# Editing a minibinder against a 4-oxalocrotonate tautomerase domain-containing protein

The target was a 4-oxalocrotonate tautomerase domain-containing protein from Bdellovibrionota.

Target sequence: MPILHVRGLPQKYPGRIQTALTETCVAIAALYGCKPEHVWATWEDLKPGHYVEGHNSASTQPQETHPPIAQLICFEGRTSEEIEKLLQAAAKALSSGLGIPGNIFITFTEAKSGQVVAGDGILRKK

Starting minibinder: SSNLMTEEEFQAKRDRLFELIQQRGGANALEYVFVIIEARGRFSALQELLAENPGALGEVEREIAAVAARLDQLERAIRAQ

Co-folded model of the target and the binder:
């Protein structure tokens, strides 16, 4: 069920976004223990000037600042070690795929039993 | 015919390796995932270099073969643990 949502400035290489997301889904699936088609990822462009790092705005993705901001959502119940591995793999795959290695900001959010309708339309209860 | 690993062949090796990592990766799973991610980056860069510089074919062939060999080495390492 992992869901990765990414928001970032217009990328230097916008044509890389789809492959970066796909490669990240496959990497997540390998560590999560599911099929790649059971990992979903989306990208949302931020408008120029709608991303500040303190006092500094930017119009397009800088190499080492204004990291794209991602949220990885998974079902509850993973150990801290599992979560750390998922985050590190997702960060490396995504930032490398975008051409800005290491320049990513990613957080983890747990979804509780009974609070998810999955991509197949089925309510997930545990 | 060319000895170059194709995108389809890379994806097949990648998918097989990720499946092995899911089954057997254990404590090294993240390290193995990183090897594959780095190989993807190198492979994509080499494909781009060749598309822009057809005269670099010999050099690119050798480097792509090294990427493929690295992935085969990783597979052997995972199977041996």
């Amino acid at each position: 069920m992992p869901i990765l949502h990414v928001r970032g400035l217009p990328q230097k290489y916008p044509g890389r976004i789809q492959t970066a997301l796909t490669e990240t889904c496959v990497a997540i699936a390998a560590l999560y223990g599911c099929k790649p088609e059971h990992v979903w990822a989306t990208w949302e462009d931020l408008k120029p000037g709608h991303y500040v790092e303190g006092h500094n705005s930017a119009s397009t993705q800088p190499q080492e600042t204004h990291p794209p901001i991602a949220q990885l959502i998974c079902f509850e119940g993973r150990t801290s070690e599992e979560i750390e591995k998922l985050l590190q793999a997702a960060a490396k795959a995504l930032s490398s795929g975008l051409g800005i290695p290491g320049n990513i900001f990613i957080t983890f959010t747990e979804a509780k039993s009974g609070q998810v309708v999955a991509g197949d339309g089925i309510l997930r209860k545990k | 015919s060319s000895n170059l690993m194709t995108e389809e062949e890379f994806q097949a090796k990648r998918d097989r390796l990720f499946e092995l990592i899911q089954q057997r990766g254990g404590a090294n799973a993240l390290e193995y995932v990183f090897v594959i991610i780095e190989a993807r980056g190198r492979f994509s860069a080499l494909q781009e270099l060749l598309a822009e510089n057809p005269g670099a074919l010999g050099e690119v062939e050798r480097e792509i073969a090294a990427v493929a060999a690295r992935l085969d080495q990783l597979e052997r390492a995972i199977r041996a643990q």

All structures and outcomes here were computed rather than measured, with each edit judged by how a structure prediction model scored the interface.

1. The first round made two edits in the binder's second helix, Val33Leu and Glu48Tyr, and the result was far inferior by the score. Leu33 kept valine's contact with target Leu31 and added Ala30. Where Glu48 had only grazed target Arg16, Tyr48 lay against Tyr13 and Arg16 and hydrogen-bonded to the arginine's backbone. These added contacts did not explain the drop, and the starting design remained the current lead.

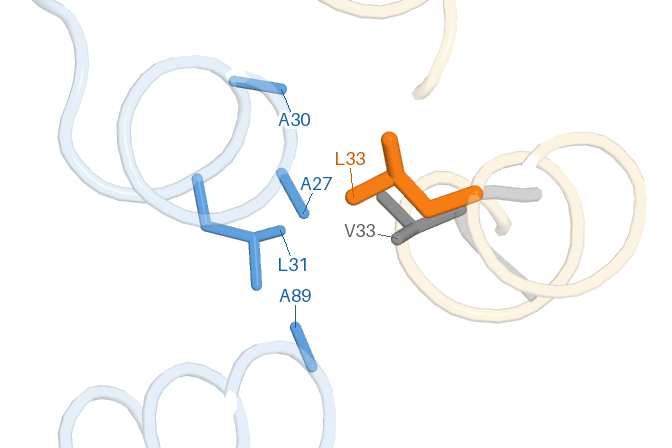
Val33Leu beside target Ala27, Ala30, Leu31 and Ala89, with the old side chain gray, the new one orange and target residues blue. Only one of the repeated predictions is pictured each time, with dashes for its possible hydrogen bonds; a bond that most other predictions lack is treated as absent in the text.

2. Phe18Leu, in the first helix, came with Ala27Gln, in the following loop. By the score this pair was superior, and both edits were carried forward. Phe18 had covered target Val26, Ala27 and Ala30; Leu18 gave up Ala27 but reached Ala29 and Pro36. Binder position 27 only brushed target Lys85, before and after. Leucine may have suited this nonpolar patch, although its effect could not be separated from the loop edit.

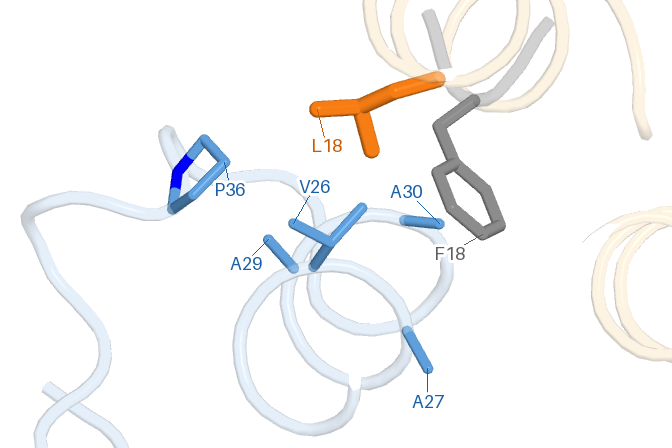
Phe18Leu with target Val26, Ala27, Ala29, Ala30 and Pro36.

3. Next came Phe34Leu and Ile37Asn, a turn apart on the second helix, giving a design far inferior to the current lead by the score. Phe34 had rested against target Gln88 and Lys92, and Ile37 against Lys92 and Ala93. The model could not place the variant reliably, so there were no new contacts to interpret.

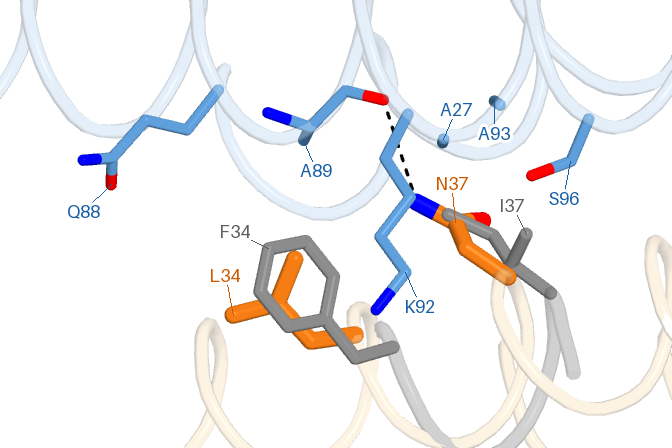
Phe34Leu and Ile37Asn near target Gln88, Ala89, Lys92 and Ala93.

4. Gln22Ser, in the first helix, together with Ile37Trp proved far inferior by the score. Gln22 had touched target Ala30 and hydrogen-bonded to the backbone of Ala29 and Cys34, whereas serine made no lasting contact. Trp37 kept target Lys92 and Ala93, reached Ala27, and formed hydrogen bonds with Glu23 and Ser96. The binder shifted, however, suggesting that the bulky ring was accommodated at the expense of the overall fit.

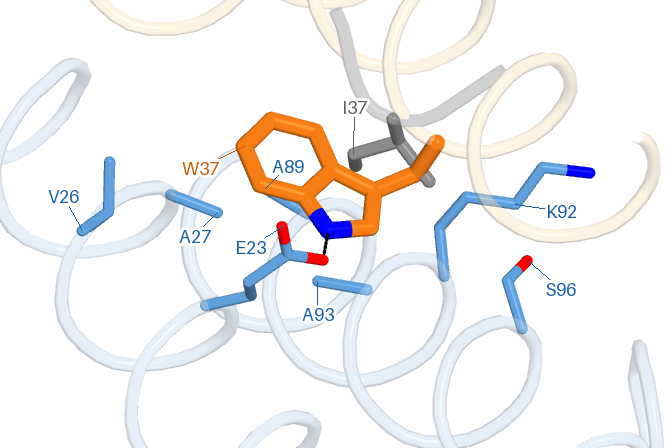
Ile37Trp among target Glu23, Ala27, Lys92, Ala93 and Ser96.

5. This round introduced Gln22Tyr and Glu48Tyr. The score rated the variant far inferior, and its position on the target was uncertain. In the current lead, Gln22 bonded to the target backbone and Glu48 formed a salt bridge with target Arg16. Tyrosine offered neither the amide nor the negative charge, and its bulk may have been awkward at either site.

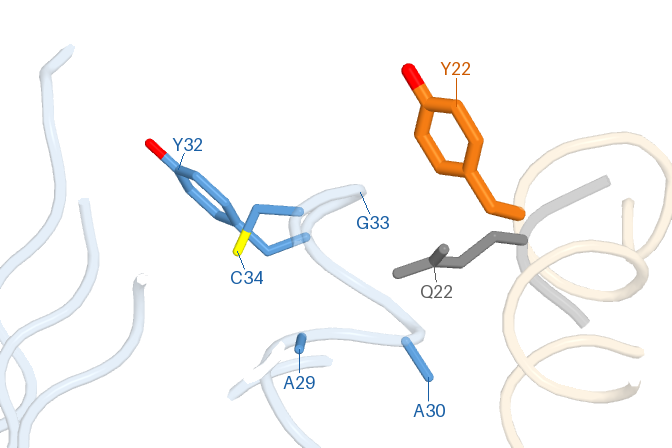
Gln22Tyr beside target Ala29, Ala30, Gly33 and Cys34.

6. With Gln27Asp and Phe34Leu, the design was far inferior by the score. Despite its negative charge, Asp27 only skimmed target Lys85, as glutamine had. Leu34 held on to target Lys92 but lost Gln88, while binder Leu18 slipped away from target Ala29 and Pro36. Leucine's shape may have fitted position 34 poorly, though the aspartate could also have contributed.

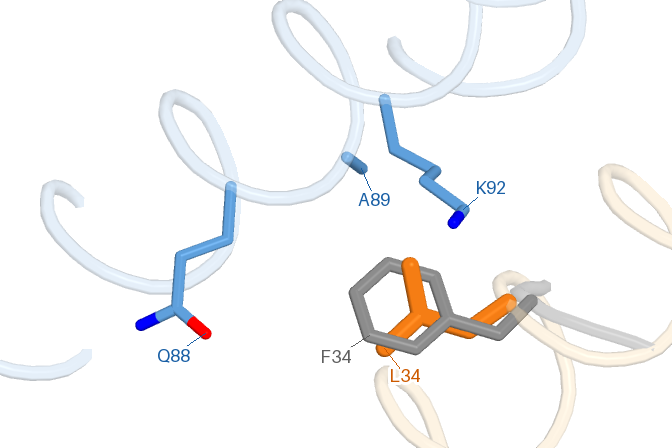
Phe34Leu with target Gln88, Ala89 and Lys92.

7. The binder's second helix then received Ala29Phe and Arg40Tyr, a combination far inferior by the score. Binder Ala29 had scarcely reached target Leu31, while Arg40 had lain against target Glu23 in a salt bridge. No dependable arrangement emerged for the variant. Losing the charge pair was a plausible cause, as was crowding by either new ring.

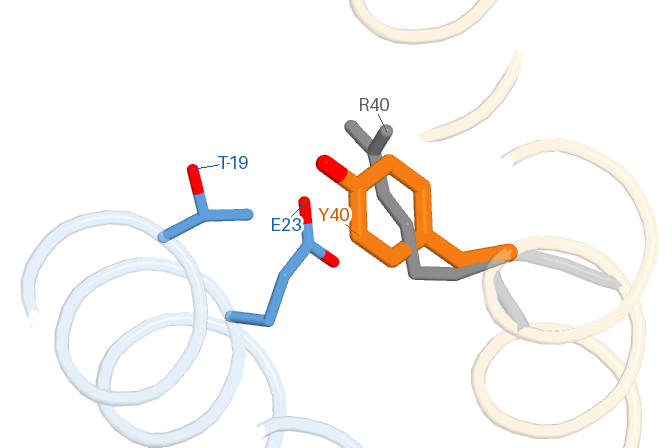
Arg40Tyr, overlaid on the earlier design's pose, near target Thr19 and Glu23.

8. Leu30Met and Arg40Lys, both in the second helix, were inferior by a wide margin on the score. Leu30 had nestled against target Lys85, Gln88 and Ala89, and Arg40 had paired with Glu23; the new complex could not be modelled with confidence. Since the edits preserved nonpolar character and positive charge, respectively, side-chain shape probably mattered at one or both positions.

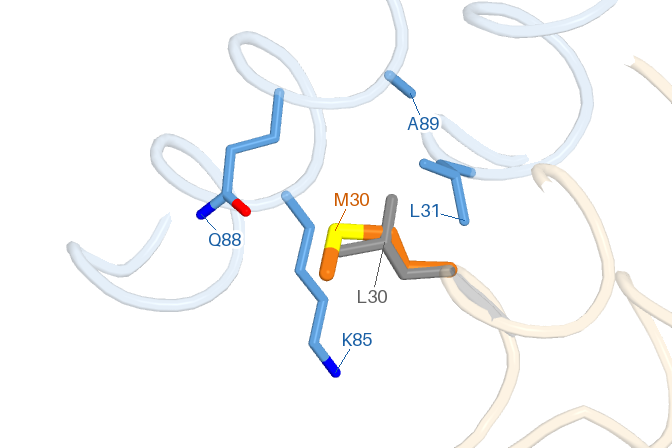
Leu30Met among target Leu31, Lys85, Gln88 and Ala89.

9. Pairing Ala29Thr with Glu48Ser gave a binder that was inferior by the score. Thr29 made fuller contact with target Leu31 than alanine had, while Ser48 replaced the salt bridge to target Arg16 with a hydrogen bond. Binder Leu18 also lost target Ala29. One reading was that a neutral hydroxyl could not stand in for a carboxylate opposite the arginine.

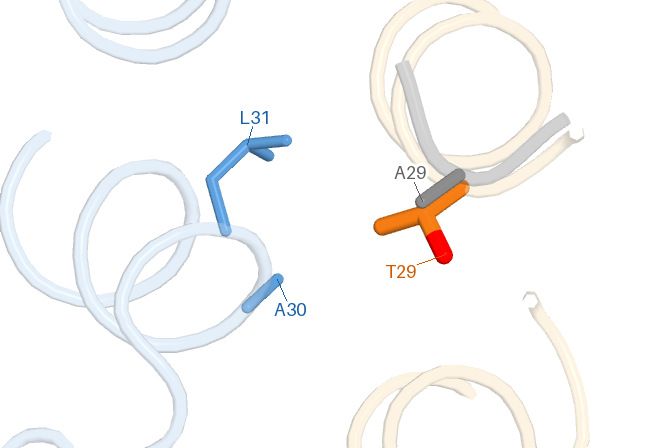
Binder Ala29Thr beside target Ala30 and Leu31.

10. Gln22Phe and Ile37Val followed, and the score placed them as far inferior. Phenylalanine had no side-chain group to renew Gln22's hydrogen bonds to the target backbone, and valine shortened the residue facing target Lys92 and Ala93. Without a trustworthy model of the complex, the cause remained open.

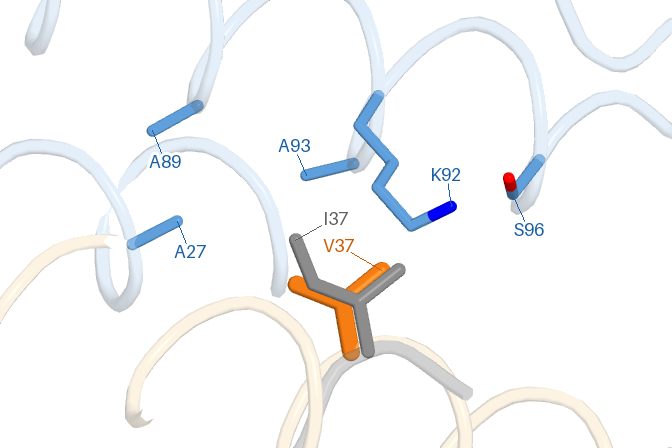
Ile37Val near target Ala89, Lys92, Ala93 and Ser96.

11. A variant carrying Val33Phe and Ile37Glu came out far inferior by the score. Val33 had sat against target Ala27 and Leu31, with Ile37 alongside on Lys92 and Ala93. The model found no convincing placement afterward. A large ring and a new charge on adjacent turns may have been too much for this largely nonpolar surface.

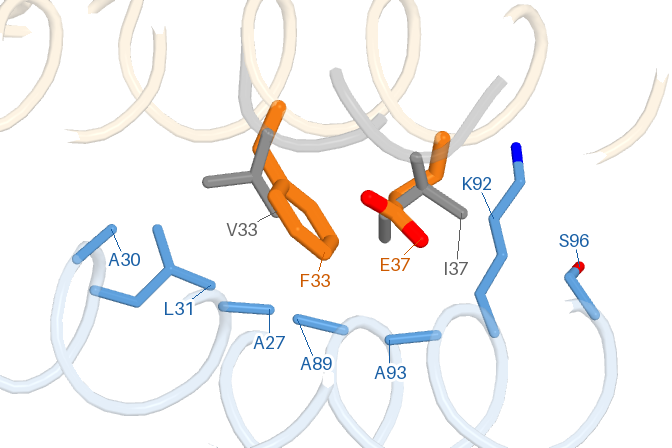
Val33Phe and Ile37Glu with target Ala27, Leu31, Lys92 and Ala93.

12. Leu18Tyr was combined with Ser44Asn, in the second helix. Superior by the score, this design became the current lead. Tyr18 covered target Val26, Ala27 and Ala30, as the original phenylalanine had, and relinquished leucine's contacts with Ala29 and Pro36. Neither serine nor asparagine at binder position 44 touched the target consistently in this comparison. Small nonpolar residues can offer a ring a flat resting place, but the contacts alone did not account for the gain.

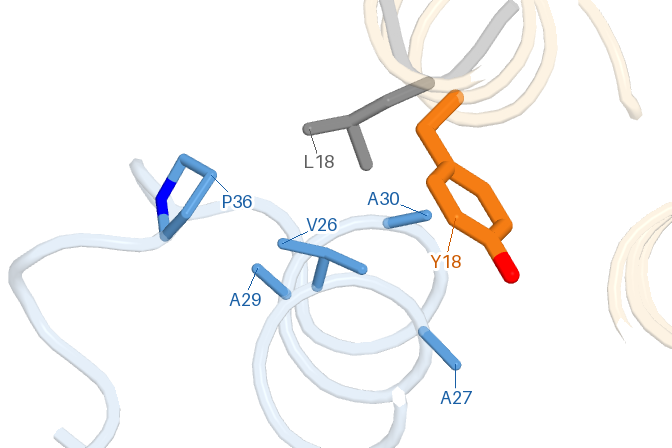
Leu18Tyr with target Val26, Ala27, Ala29, Ala30 and Pro36.

13. The binder edits Ala29Val and Val33Glu left the score about level and were not kept. Val29 leaned on target Ala30 and Leu31, where alanine had made only glancing contact with the leucine. Glu33 retained target Leu31 and added Ala27, perhaps using the nonpolar stem of its side chain. Wider contact here brought no net predicted benefit.

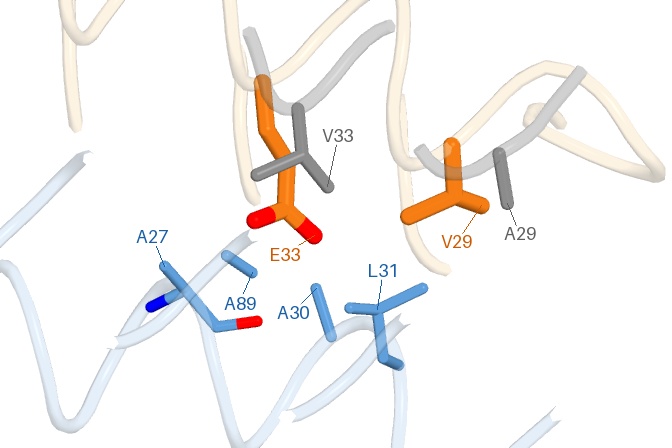
Binder Ala29Val and Val33Glu near target Ala27, Ala30, Leu31 and Ala89.

14. Ile37Asn returned, now with Arg79Glu in the third helix. The pair was superior by the score, and both edits entered the current lead. Asn37 met target Lys92 and Ala93 as isoleucine had, while position 79 had no stable target contact in either form. Binder Val33 moved from target Leu31 to Ala89, binder Arg14 moved from target Val26 toward Glu23, and binder Glu7 came near that same glutamate. None of this clearly explained the improvement, but the contrast with round 3 suggested that an edit's value depended on the sequence around it.

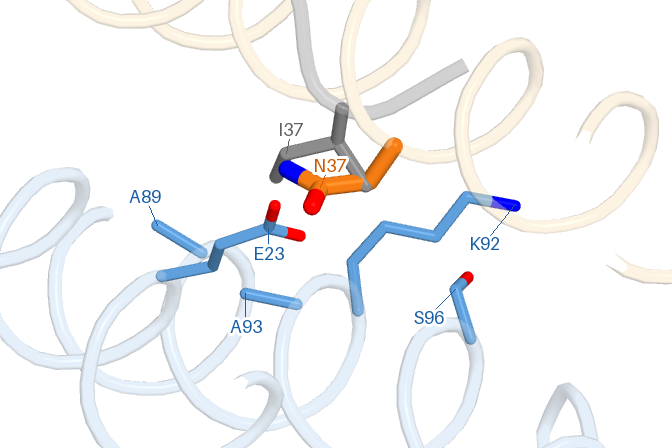
Ile37Asn among target Glu23, Ala89, Lys92, Ala93 and Ser96.

15. Against the current lead, Gln22Val with Glu48Phe was inferior by the score. Val22 still touched target Ala30 but lost Gly33 and the hydrogen bond to the Cys34 backbone. Phe48 kept target Tyr13 but gave up the salt bridge with Arg16, and binder Asn44 also lost a contact with that arginine. As in round 9, the missing charge pair was a plausible contributor.

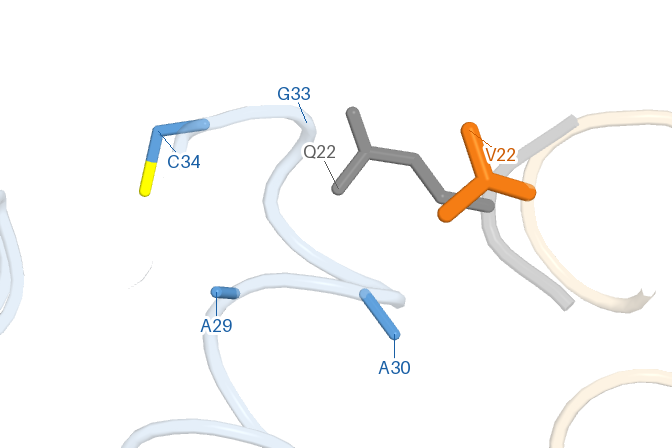
Gln22Val beside target Ala29, Ala30, Gly33 and Cys34.

16. Two second-helix edits, Val33Ile and Glu38Asp, produced roughly a tie by the score, so the current lead stood. Ile33 spanned target Leu31 and Ala89, where valine had met only Ala89. The shorter Asp38 no longer lay along target Lys92 but preserved the salt bridge, hinting that charge counted for more than length there.

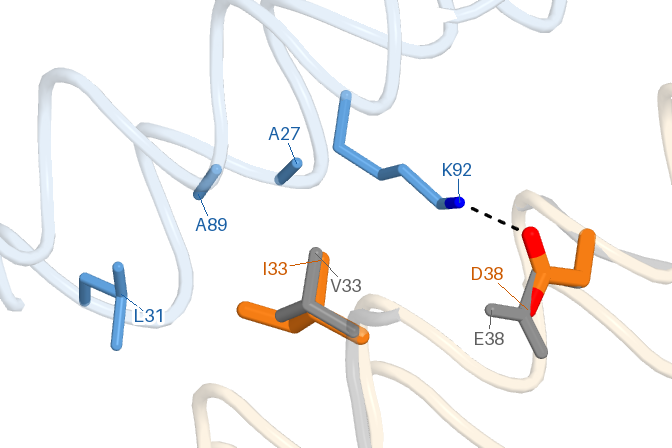
Val33Ile and Glu38Asp with target Ala27, Leu31, Ala89 and Lys92.

17. Glu7Met, in the first helix, accompanied Leu30Met, and by the score the outcome was far inferior. Replacing Glu7 removed a negative charge near target Glu23, which might have been expected to help, yet the binder could no longer be positioned reliably. The edit shared with round 8 was Leu30Met, suggesting that branched leucine fitted against target Lys85, Gln88 and Ala89 in a way that flexible methionine did not.

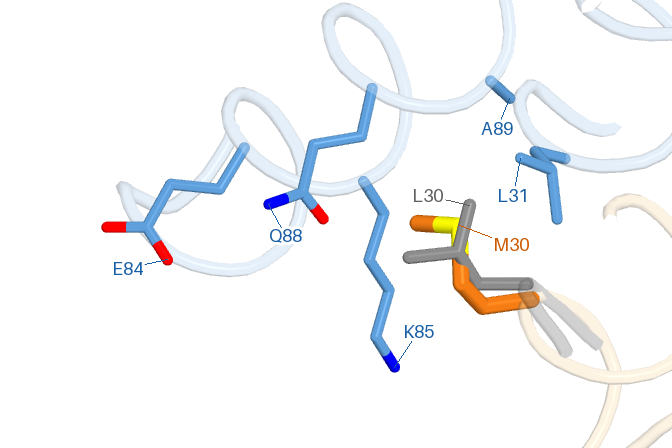
Leu30Met near target Leu31, Glu84, Lys85, Gln88 and Ala89.

18. Gln22Arg and Phe34Ile together were about equal to the current lead by the score and were not adopted. Arg22 made no persistent contact, giving up target Ala30, Gly33 and Cys34. Ile34 kept target Lys92 but lost Gln88. Binder Val33 meanwhile gained target Ala27 and Leu31, which may have compensated. Neither the backbone hydrogen bond nor the Gln88 contact appeared indispensable in this setting.

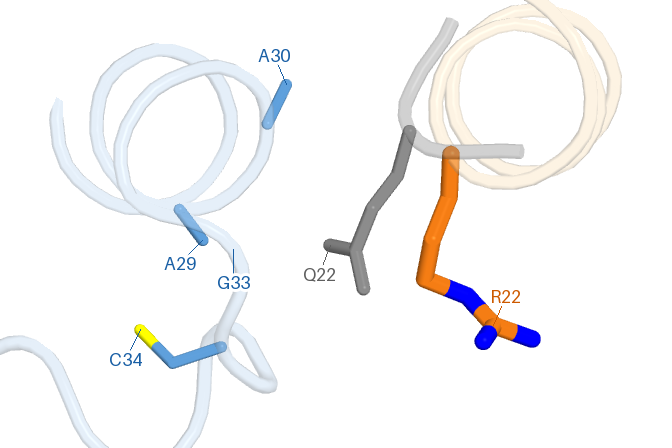
Gln22Arg beside target Ala29, Ala30, Gly33 and Cys34.

19. Phe34Leu plus Asn37Val was inferior by the score. Leu34 touched target Lys92 without reaching Gln88, and Val37 kept asparagine's contacts with Lys92 and Ala93. Elsewhere, binder Gln22 lost target Ala30, and binder Val33 traded target Ala89 for Leu31. Because Ile34 had also lost Gln88 without a net penalty, that loss alone seemed insufficient to explain the result.

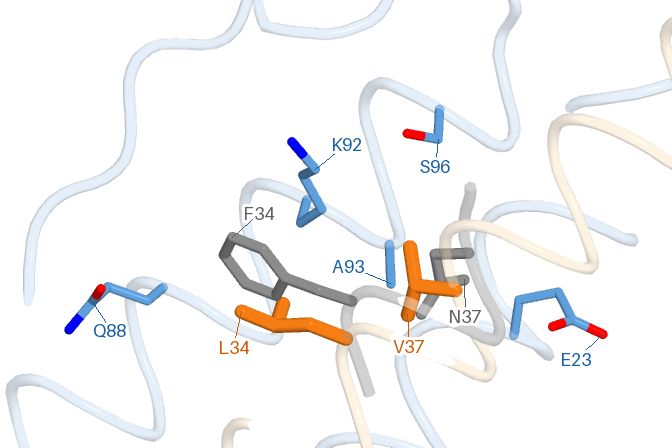
Phe34Leu and Asn37Val with target Glu23, Gln88, Lys92, Ala93 and Ser96.

The best design overall came from round 14 and was far superior to the start by the score, with a confidently predicted interface. It differed from the start by Phe18Tyr, Ala27Gln, Ile37Asn, Ser44Asn and Arg79Glu.

Final sequence: SSNLMTEEEFQAKRDRLYELIQQRGGQNALEYVFVINEARGRFNALQELLAENPGALGEVEREIAAVAARLDQLERAIEAQ

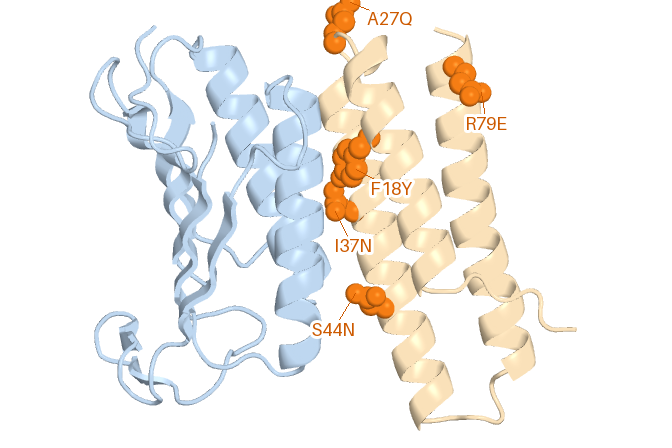
The whole final complex, with the target pale blue, the binder pale orange and side chains that differ from the start as orange spheres.

Because every round paired two edits, the preferences at single positions remained inferences. Overall, the predictions favored a binder whose first two helices formed a largely nonpolar contact surface bordered by complementary charges. On the first helix, that meant tyrosine at position 18 over target Val26, Ala27 and Ala30, with leucine also workable. Gln22 reached the target backbone at Cys34, and of its replacements only arginine appeared in a design that held level. On the second helix, the predictions favored Leu30 against target Lys85, Gln88 and Ala89, Phe34 against Gln88 and Lys92, and a medium-sized, uncharged residue such as Asn37 against Lys92 and Ala93.

Around that surface, the favored designs set binder Arg14 and Arg40 opposite target Glu23, an acidic residue at binder position 38 opposite target Lys92, and binder Glu48 opposite target Arg16, although Arg14 itself was never varied. Binder position 33 allowed some latitude, with isoleucine and glutamate each appearing in a level design.

The predictions disfavored binders carrying methionine at 30, leucine at 34, a replacement for Arg40 or Glu48, or an aromatic ring at 22, 29, 33 or 37. They also gave little reason to enlarge a side chain merely to touch more of the target, favoring designs that kept both the fit of the helices and the salt bridges around them.